# Side-chain swaps in a minibinder against DNA polymerase III subunit chi

The target is the chi subunit of DNA polymerase III from Burkholderiales: MTLHVSFYSDAADPLHFACRLIRRALASGKPVGVCVDAAQATRLDELLWSFDAAEFIPHRRWDGATAPAPGEVLLVDDAARLPHRGLLLNLRDDMPSDALAFERVLEVIGQAPERVQAGRARYRVYQQSGAKLDHFSAAG

The starting design is a 71-residue minibinder: MNKREIKKLEKKIKRLMKKFYKFLYEFFLNPDMDEEEKEKIVDRFTKRVDKKLAKLIAQMIKVMEEEEEER

Folding the sequences together gives this model.
């Protein structure tokens, strides 16, 4: 199975874009995990509740033990901790642990130069590992 | 104008509740989770959905009050 990686670049508000992308990813019916550092996890947790008043996206920071509810999005700081290898949304600069084992990786890249630089490095790693790569604009 | 906005808010409320009830239905069919654990999870999500619903209802009331004031 060949890993499919989608890059969404030039996001003015990466966390808000991530919320919309998570909504779309859940429509696939596959389990969804998000790799995000602790500070951003707090912001993303609240934003997932508030970004669209009509939307219901069950989610929580993963504790490693309690079985997830159906369709629950799990927030982790290390992708290897996820209890599944379905869809992974990456918001960290580091290469996600165990990335090649996922069905699909979604990369969201903000506009800050250091985020762009880190994203290019991950793109090259995915490319060298033979992943199928797509690139989309997250602008606007 | 205001009637369109009220209808949009009504559709948003319907969409929110439909997704929440679908989640609850599928959730209660899960035989692998004990009843105490289910109760805690349902309570947590219910509190969040109540907050979202309250915001949508408040928006609807505000639109209705603005229409009344324009008369």
């Amino acid at each position: 199975m060949t890993l499919h990686v989608s890059f969404y670049s030039d996001a003015a508000d990466p966390l808000h874009f991530a919320c919309r992308l998570i909504r779309r990813a859940l429509a696939s019916g596959k389990p969804v995990g998000v790799c995000v550092d602790a500070a951003q996890a707090t912001r993303l947790d609240e934003l997932l509740w508030s970004f669209d008043a009509a939307e219901f996206i069950p989610h929580r920071r993963w504790d490693g033990a309690t079985a997830p509810a159906p369709g629950e999005v799990l927030l982790v700081d290390d992708a290897a901790r996820l209890p599944h290898r379905g869809l992974l949304l990456n918001l960290r600069d580091d290469m996600p642990s165990d990335a090649l084992a996922f069905e699909r990786v979604l990369e969201v890249i903000g506009q800050a130069p250091e985020r762009v630089q880190a994203g290019r490095a991950r793109y090259r790693v995915y490319q060298q590992s033979g992943a199928k790569l797509d690139h989309f604009s997250a602008a606007g | 104008m205001n009637k369109r906005e009220i209808k949009k808010l009504e559709k948003k409320i319907k969409r929110l509740m439909k997704k929440f009830y679908k989640f609850l239905y599928e959730f209660f069919l899960n035989p692998d989770m004990d009843e105490e654990e289910k109760e805690k999870i349902v309570d947590r999500f219910t509190k969040r959905v109540d907050k979202k619903l309250a915001k949508l209802i408040a928006q609807m009331i505000k639109v209705m009050e603005e229409e009344e004031e324009e008369r």

The site comprises helical Glu46 and Trp49 of the target, a loop running from Asp52 to Pro58, a short strand carrying His59 and Arg60, and another loop from Thr66 to Glu72. The binder lays two helices across this surface. Nothing here is measured: the structures are computed, and every effect on binding is a judgment drawn from how a predictive model rates the interface.

Each variant is made from the working design, the best one so far, and is compared with it. The starting design fills that role at first.

## Helix 1 and the target's loops

The first variant combines Arg15Trp and Phe27Tyr, and the pair is expected to hurt. Binder position 15 only grazes the target near Ala54, whether it holds arginine or tryptophan. Binder Phe27 rests against target Ala69 and Pro70, whereas tyrosine keeps Ala69 but loses the proline. Binder Lys19 also shifts its close contact from target Glu55 to Phe56. Either swap could be responsible, and neither is kept.

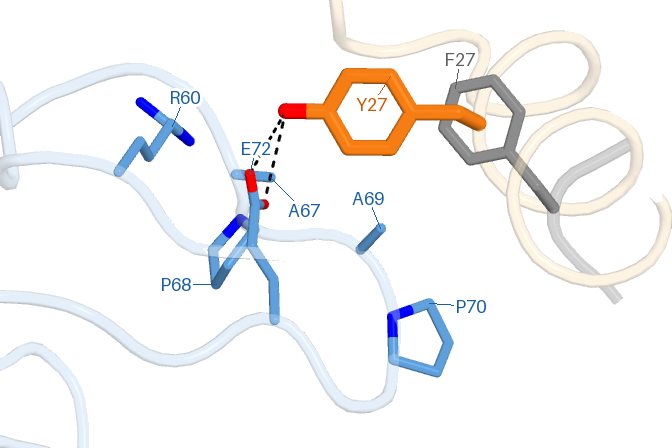
Phe27Tyr near target Ala69 and Pro70, with the old side chain in gray, the new one in orange and target residues in blue. Here and below, any dashes link polar atoms that lie close in one sampled model; the description keeps to bonds found in a majority of the models.

Phe23Trp is predicted to be beneficial. The original phenylalanine, on helix 1, lies against target Phe56, Pro58 and Ala69. Tryptophan gives up Ala69 but retains Phe56 and Pro58, and it forms a hydrogen bond to the backbone of target Pro70. The indole probably suits this spot because it combines a broad nonpolar face with an NH donor, which phenylalanine lacks. Trp23 enters the working design.

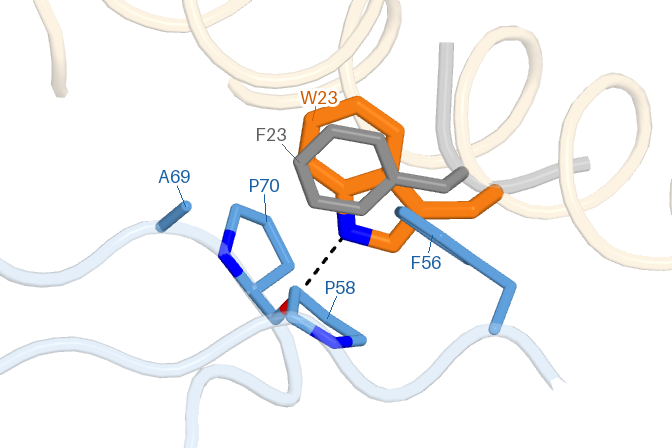
Phe23Trp with target Phe56, Pro58, Ala69 and Pro70.

Leu16Ser is expected to hurt badly. Binder Leu16 sits against target Ala54, and with serine in its place the model cannot dock the binder with confidence. A small polar side chain presumably leaves the alanine's methyl group without nonpolar cover, and serine is also a poorer helix former. Leucine stays.

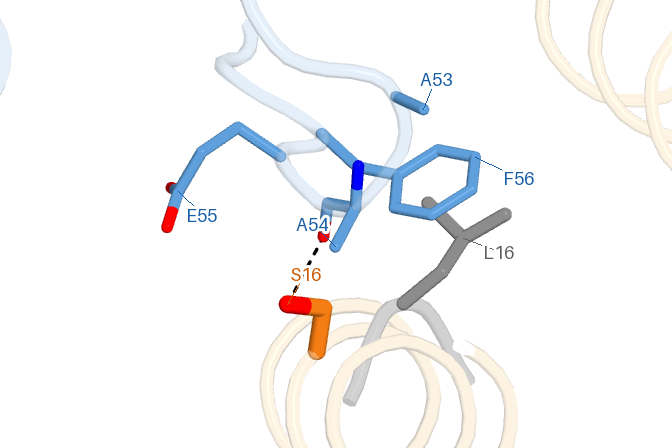
Leu16Ser beside target Ala53, Ala54, Glu55 and Phe56.

For Trp23Met, the predicted effect is strongly deleterious. Methionine still reaches target Phe56, but the Pro58 contact and the hydrogen bond to Pro70 are gone. Elsewhere, binder Arg15, Lys19 and Phe45 loosen from target Ala54, Glu55 and Glu72, respectively, and new contacts by binder Lys19 and Glu26 do not compensate. A slender, flexible chain appears unable to stand in for the indole, so Trp23 is retained.

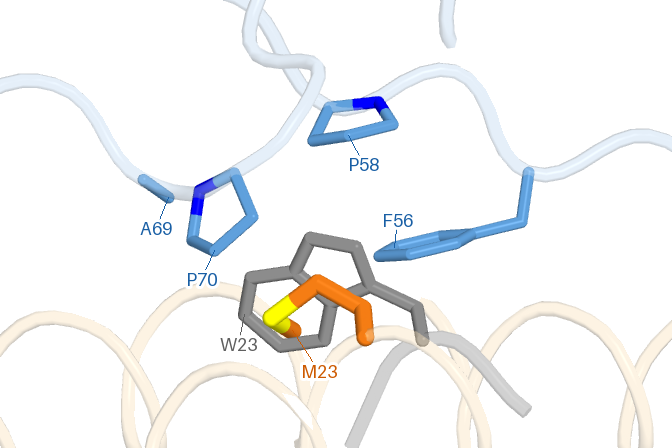
Trp23Met with target Phe56, Pro58 and Pro70.

## The two helices around Trp49 and Phe56

Together, Asn30Ala, Ile41Leu, Phe45Glu and Arg48Phe are predicted to be highly deleterious. In the working design, binder Asn30 touches target Pro70 and binder Ile41 touches Ala69. On helix 2, Phe45 nestles among target Trp49, Phe56, Pro58 and Glu72, while Arg48 lies along Trp49 and forms a salt bridge with Glu46. The variant has no reliable placement and is discarded. Putting a carboxylate in a largely nonpolar site next to Glu72 is a plausible cause, as is losing the salt bridge, but the swaps cannot be separated.

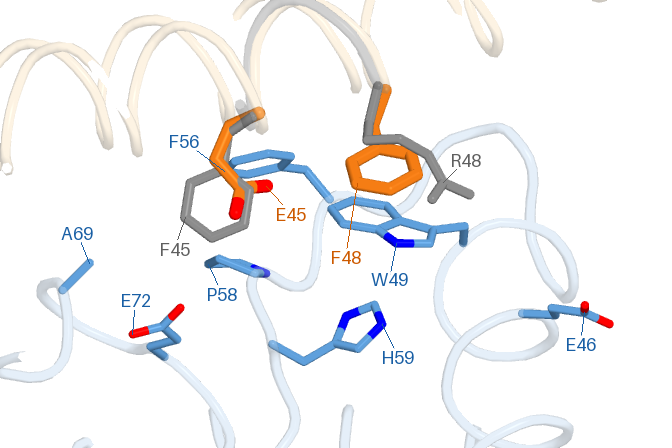
Phe45Glu and Arg48Phe with target Glu46, Trp49, Phe56, Pro58 and Glu72.

The combination of Lys12Leu, Leu16Phe, Phe45Ala and Lys52Ser is also expected to hurt severely. Binder Lys12 and Leu16 ordinarily flank target Ala54, and binder Lys52 donates hydrogen bonds to the backbone of target Trp49, Asp52, Ala53 and Glu55. Serine is probably too short to reach those carbonyls, and alanine would leave the space of the Phe45 ring empty. These explanations remain inferences, since the variant yields no dependable complex. It is not kept.

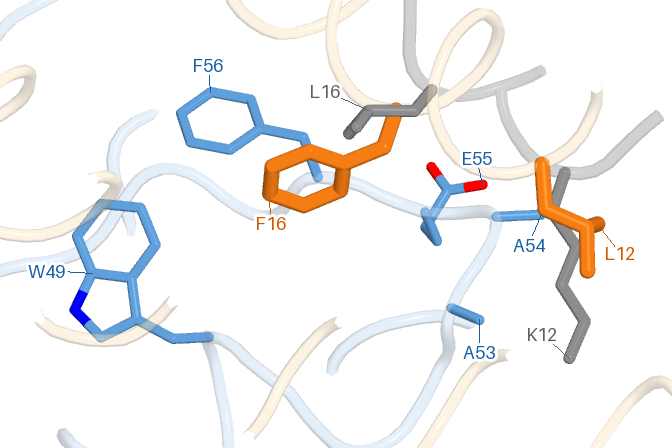
Leu16Phe and Lys12Leu near target Ala53, Ala54 and Phe56.

Arg15Gln with Asn30Ser is expected to help. Glutamine preserves the contact that binder Arg15 makes with target Ala54 in the working design, while serine, in the loop between the binder's helices, largely withdraws from target Pro70. A backbone-to-backbone hydrogen bond appears between binder Leu16 and target Ala54. This may reflect closer seating of helix 1, although neither swap can be credited individually. Both are carried forward.

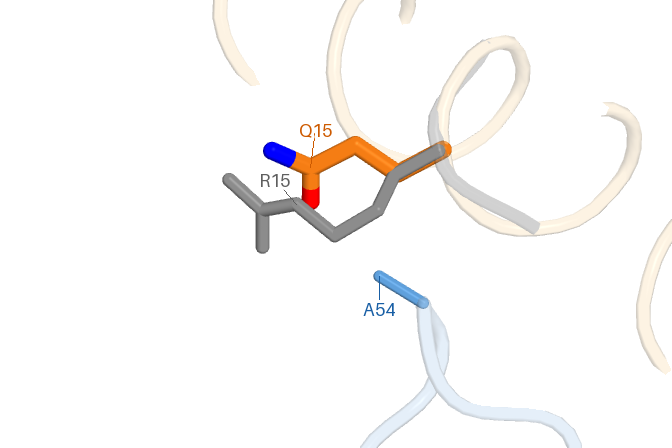
Arg15Gln beside target Ala54.

The prediction for Phe45Tyr is a beneficial effect. The ring stays among target Trp49, Phe56, Pro58 and Glu72, and tyrosine adds hydrogen bonds to Glu72 and the backbone of His59. Binder Lys52 also settles against target Trp49. The site evidently has a nonpolar wall with polar partners at its far end, an arrangement that fits a hydroxyl-tipped ring. Tyr45 joins the working design.

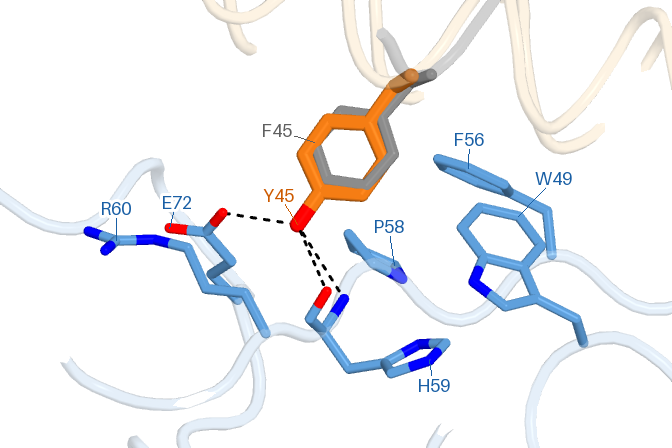
Phe45Tyr among target Trp49, Phe56, Pro58, His59 and Glu72.

Trp23Leu is expected to hurt substantially. Leucine touches both target Phe56 and Pro58 but cannot hydrogen-bond to Pro70. Helix 1 also seats differently: binder Gln15 and Leu16 leave target Ala54, Leu16 and Lys19 move against Phe56, and binder Glu26 meets Pro70. As with methionine, nonpolar character alone seems insufficient, and the large ring may help position the whole helix. Tryptophan remains.

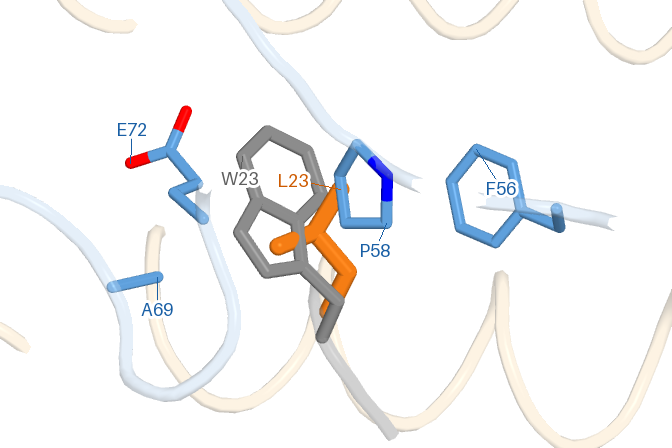
Trp23Leu near target Phe56 and Pro58, with the old binder superimposed on the new pose.

## Helix 2 and the connecting loop

Glu69Leu is predicted to be neutral. This position lies near the binder's C terminus, and neither glutamate nor leucine makes lasting contact with the target. The added nonpolar surface has no target partner, and the swap is not adopted.

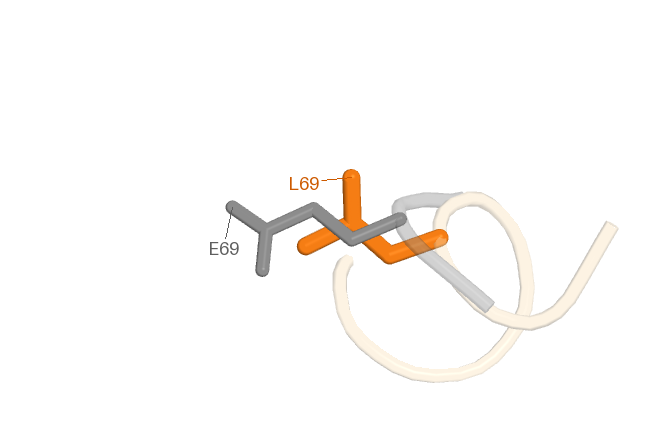
Glu69Leu, with no target residue near enough to be drawn.

Little change is expected from Arg48Lys. Binder Arg48 lies along target Trp49, and lysine does the same; the salt bridge to target Glu46 is not evident on either side of this comparison. Both residues offer a long aliphatic stem and a positive tip, which may explain their equivalence beside an aromatic ring. The working design keeps arginine.

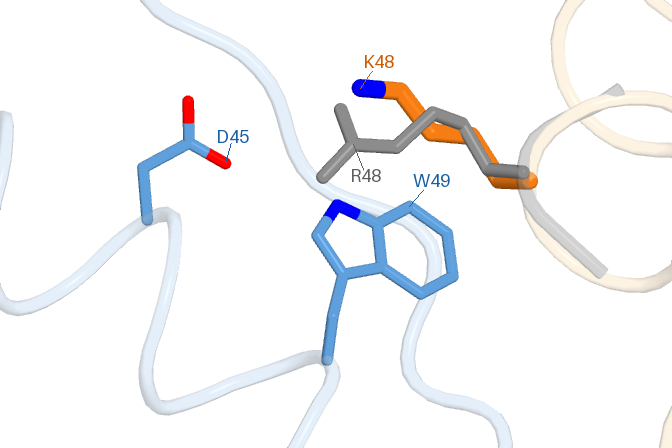
Arg48Lys near target Asp45 and Trp49.

Asp32Ala is likewise predicted to make no appreciable difference. The residue belongs to the binder's connecting loop and has no persistent contact with the target before or after the swap. Its charge appears unimportant to the interface, and aspartate is left in place.

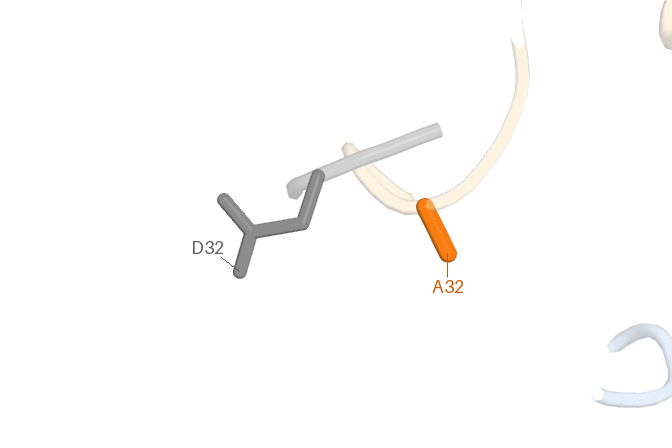
Asp32Ala, with no target residue within drawing range.

## The binder face from Ala54 to Pro70

Pairing Trp23Phe with Lys40Glu is expected to hurt. Phenylalanine at binder position 23 keeps target Phe56 and Pro58 and regains Ala69, but forfeits the hydrogen bond to Pro70. Binder position 40 stays clear of the target with either charge. The loss of the indole is the likelier cause, since the opposite swap is favorable on its own, though an effect of the charge reversal cannot be excluded. Both swaps are dropped.

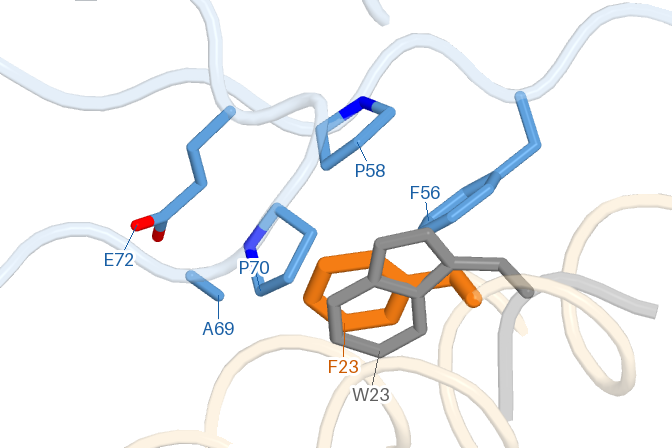
Trp23Phe with target Phe56, Pro58, Ala69 and Pro70.

A variant carrying Lys12Ile, Gln15Ile, Leu16Ile and Glu37His is predicted to be deleterious. The isoleucines all touch target Ala54, Ile12 also reaches Ala53, and binder His37 meets target Thr66 more fully than glutamate does. Binder Ile41 and Arg44 gain contacts too, but binder Lys19, Lys52 and Leu56 lose their close fit with target Glu55, Trp49 and Ala53, respectively. Clustered beta-branched side chains may alter how helix 1 sits, although the contacts single out no cause. The working design is unchanged.

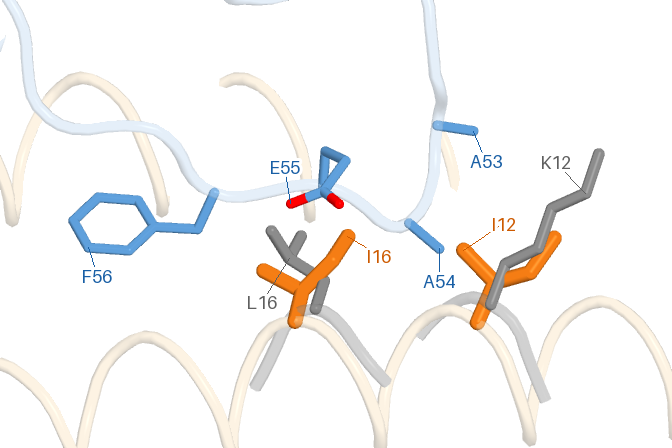
Leu16Ile and Lys12Ile beside target Ala53, Ala54 and Phe56.

Leu16Lys, Lys19Glu, Phe20Ile and Val49His are jointly expected to hurt a great deal. Before the swaps, binder Leu16 covers target Ala54, binder Lys19 forms a salt bridge with Glu55, and binder Phe20 and Val49 both contact Phe56. Afterward, the model finds no convincing arrangement for the complex. Likely contributors are repulsion between the new glutamate and target Glu55 and the arrival of polar groups at nonpolar contacts. The variant is set aside.

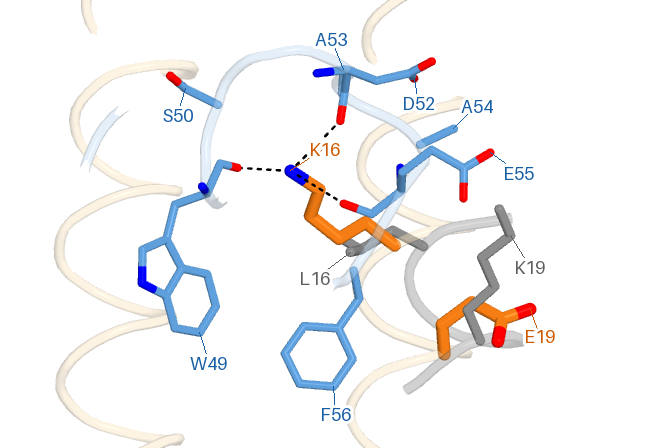
Leu16Lys and Lys19Glu near target Ala54, Glu55 and Phe56.

The set Met1Ser, Lys12Ala, Phe28Met and Ile41Thr is predicted to be beneficial. Binder positions 1 and 28 remain away from the target, and Thr41 only brushes target Ala69. Binder Ala12 touches target Ala53 as well as Ala54, while binder Leu16, Val49 and Lys52 gain contact with target Phe56, Trp49 and Ala53, respectively. A small residue at position 12 may allow a closer approach. However, isoleucine reaches the same alanines in a less favorable variant, and no swap here is tested alone. All four pass into the working design.

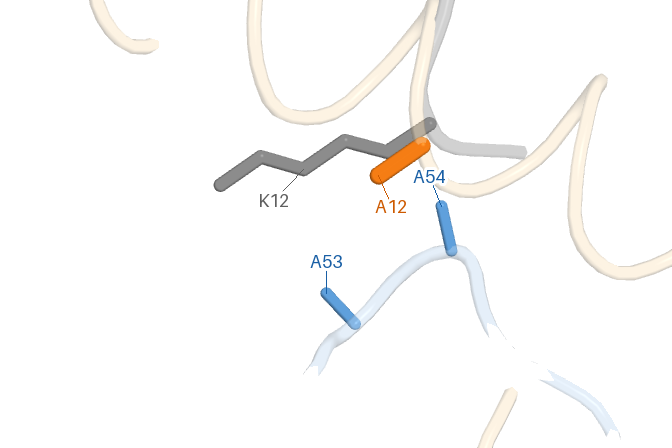
Lys12Ala beside target Ala53 and Ala54.

A large deleterious effect is predicted for Lys19His, Tyr45Glu, Arg48Ile and Lys52Glu together. These swaps remove the binder side chains that form salt bridges with target Glu55 and Glu46, the ring that lies among target Trp49, Phe56 and Pro58, and the amine that engages the loop's carbonyls. They also bring negative charge to an already acidic site. No trustworthy binding mode emerges, so the individual contributions are unknown, and none of the swaps is retained.

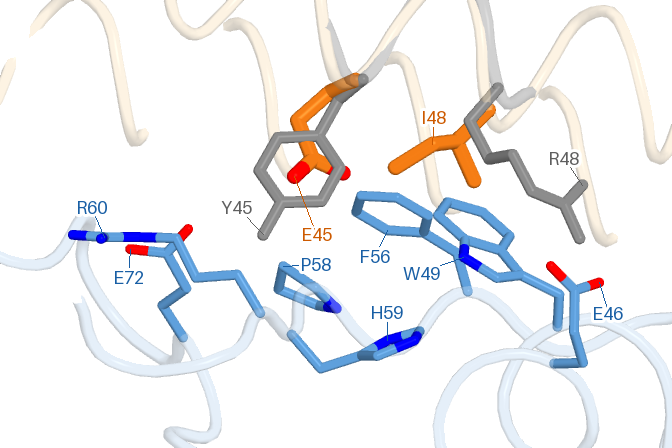
Tyr45Glu and Arg48Ile near target Glu46, Trp49, Phe56 and Glu72, with the variant superimposed on the earlier design's pose.

Combining Phe20Ala, Trp23Phe, Met33Leu and Thr41Ser is expected to hurt. Binder Ala20 still touches target Phe56, though with a much smaller side chain. Binder Phe23 extends to target Ala69 and Glu72 but again lacks the hydrogen bond to Pro70. Binder Leu33 adds Ala69 to its contact with target Ala67, and Ser41 falls out of reach. The backbone hydrogen bond between binder Leu16 and target Ala54 also disappears, as does the contact of binder Phe27 with Pro70. The result agrees with a preference for tryptophan at position 23 without isolating it, and the variant is not adopted.

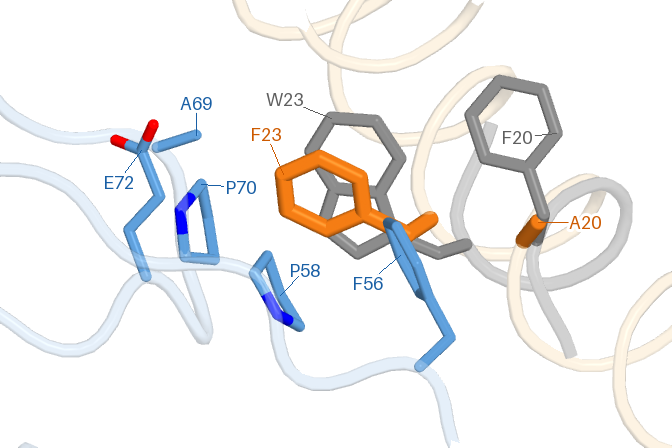
Trp23Phe and Phe20Ala with target Phe56, Pro58, Pro70 and Glu72.

On its own, Met33Leu is predicted to be neutral. Either side chain at this binder loop position rests against target Ala67, so the contact seems to accept both of these medium-sized nonpolar residues. This makes the swap an unlikely source of the preceding variant's decline. Methionine is kept.

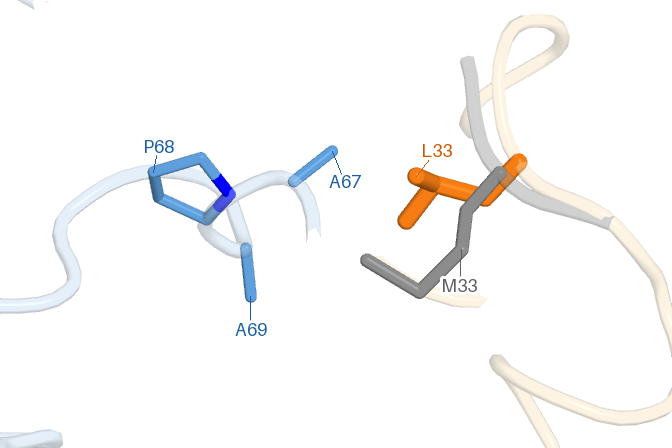
Met33Leu near target Ala67, Pro68 and Ala69.

## The resulting interface

The best design overall carries Met1Ser, Lys12Ala, Arg15Gln, Phe23Trp, Phe28Met, Asn30Ser, Ile41Thr and Phe45Tyr. Its interface is modelled with confidence and is predicted to be far better than that of the starting design.

Its sequence is: SNKREIKKLEKAIKQLMKKFYKWLYEFMLSPDMDEEEKEKTVDRYTKRVDKKLAKLIAQMIKVMEEEEEER

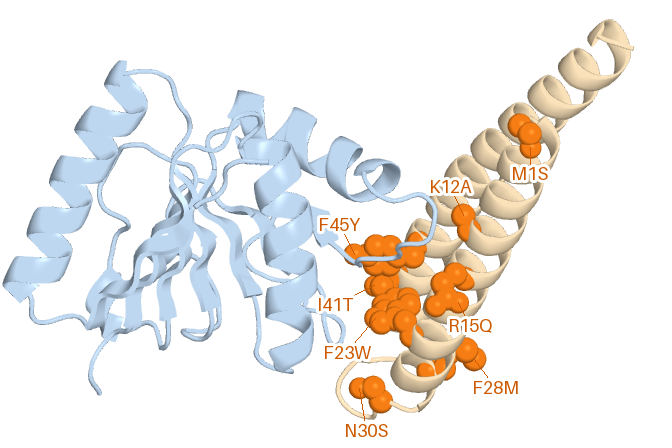
The whole final complex, with the target in pale blue, the binder in pale orange and side chains that differ from the starting design as orange spheres.

The predictions favor a binder that covers target Trp49, Phe56 and Pro58 with aromatic rings that can also form hydrogen bonds. The clearest evidence comes from single swaps at two binder positions. Tryptophan at 23 bonds to the backbone of target Pro70 and is preferred over phenylalanine, and strongly over leucine or methionine. Tyrosine at 45 keeps the ring contacts of phenylalanine while bonding to target His59 and Glu72.

Around these rings, the predictions favor nonpolar cover, especially binder Leu16 against target Ala54 and Phe56. Binder Phe20 and Val49 on Phe56, Phe27 on Ala69 and Pro70, and Ala12 and Gln15 beside Ala54 complete this surface, though their support comes only from grouped swaps. The same caution applies to the apparent preference for positive side chains: binder Lys19 at target Glu55, Lys52 at the loop's carbonyls, and arginine or lysine at 48 along Trp49.

The predictions argue against a smaller side chain at binder position 23, against serine at 16 and, less directly, against acidic residues at 19, 45 and 52. The swaps tried at 32, 33 and 69, at or beyond the edge of the interface, are expected to change little.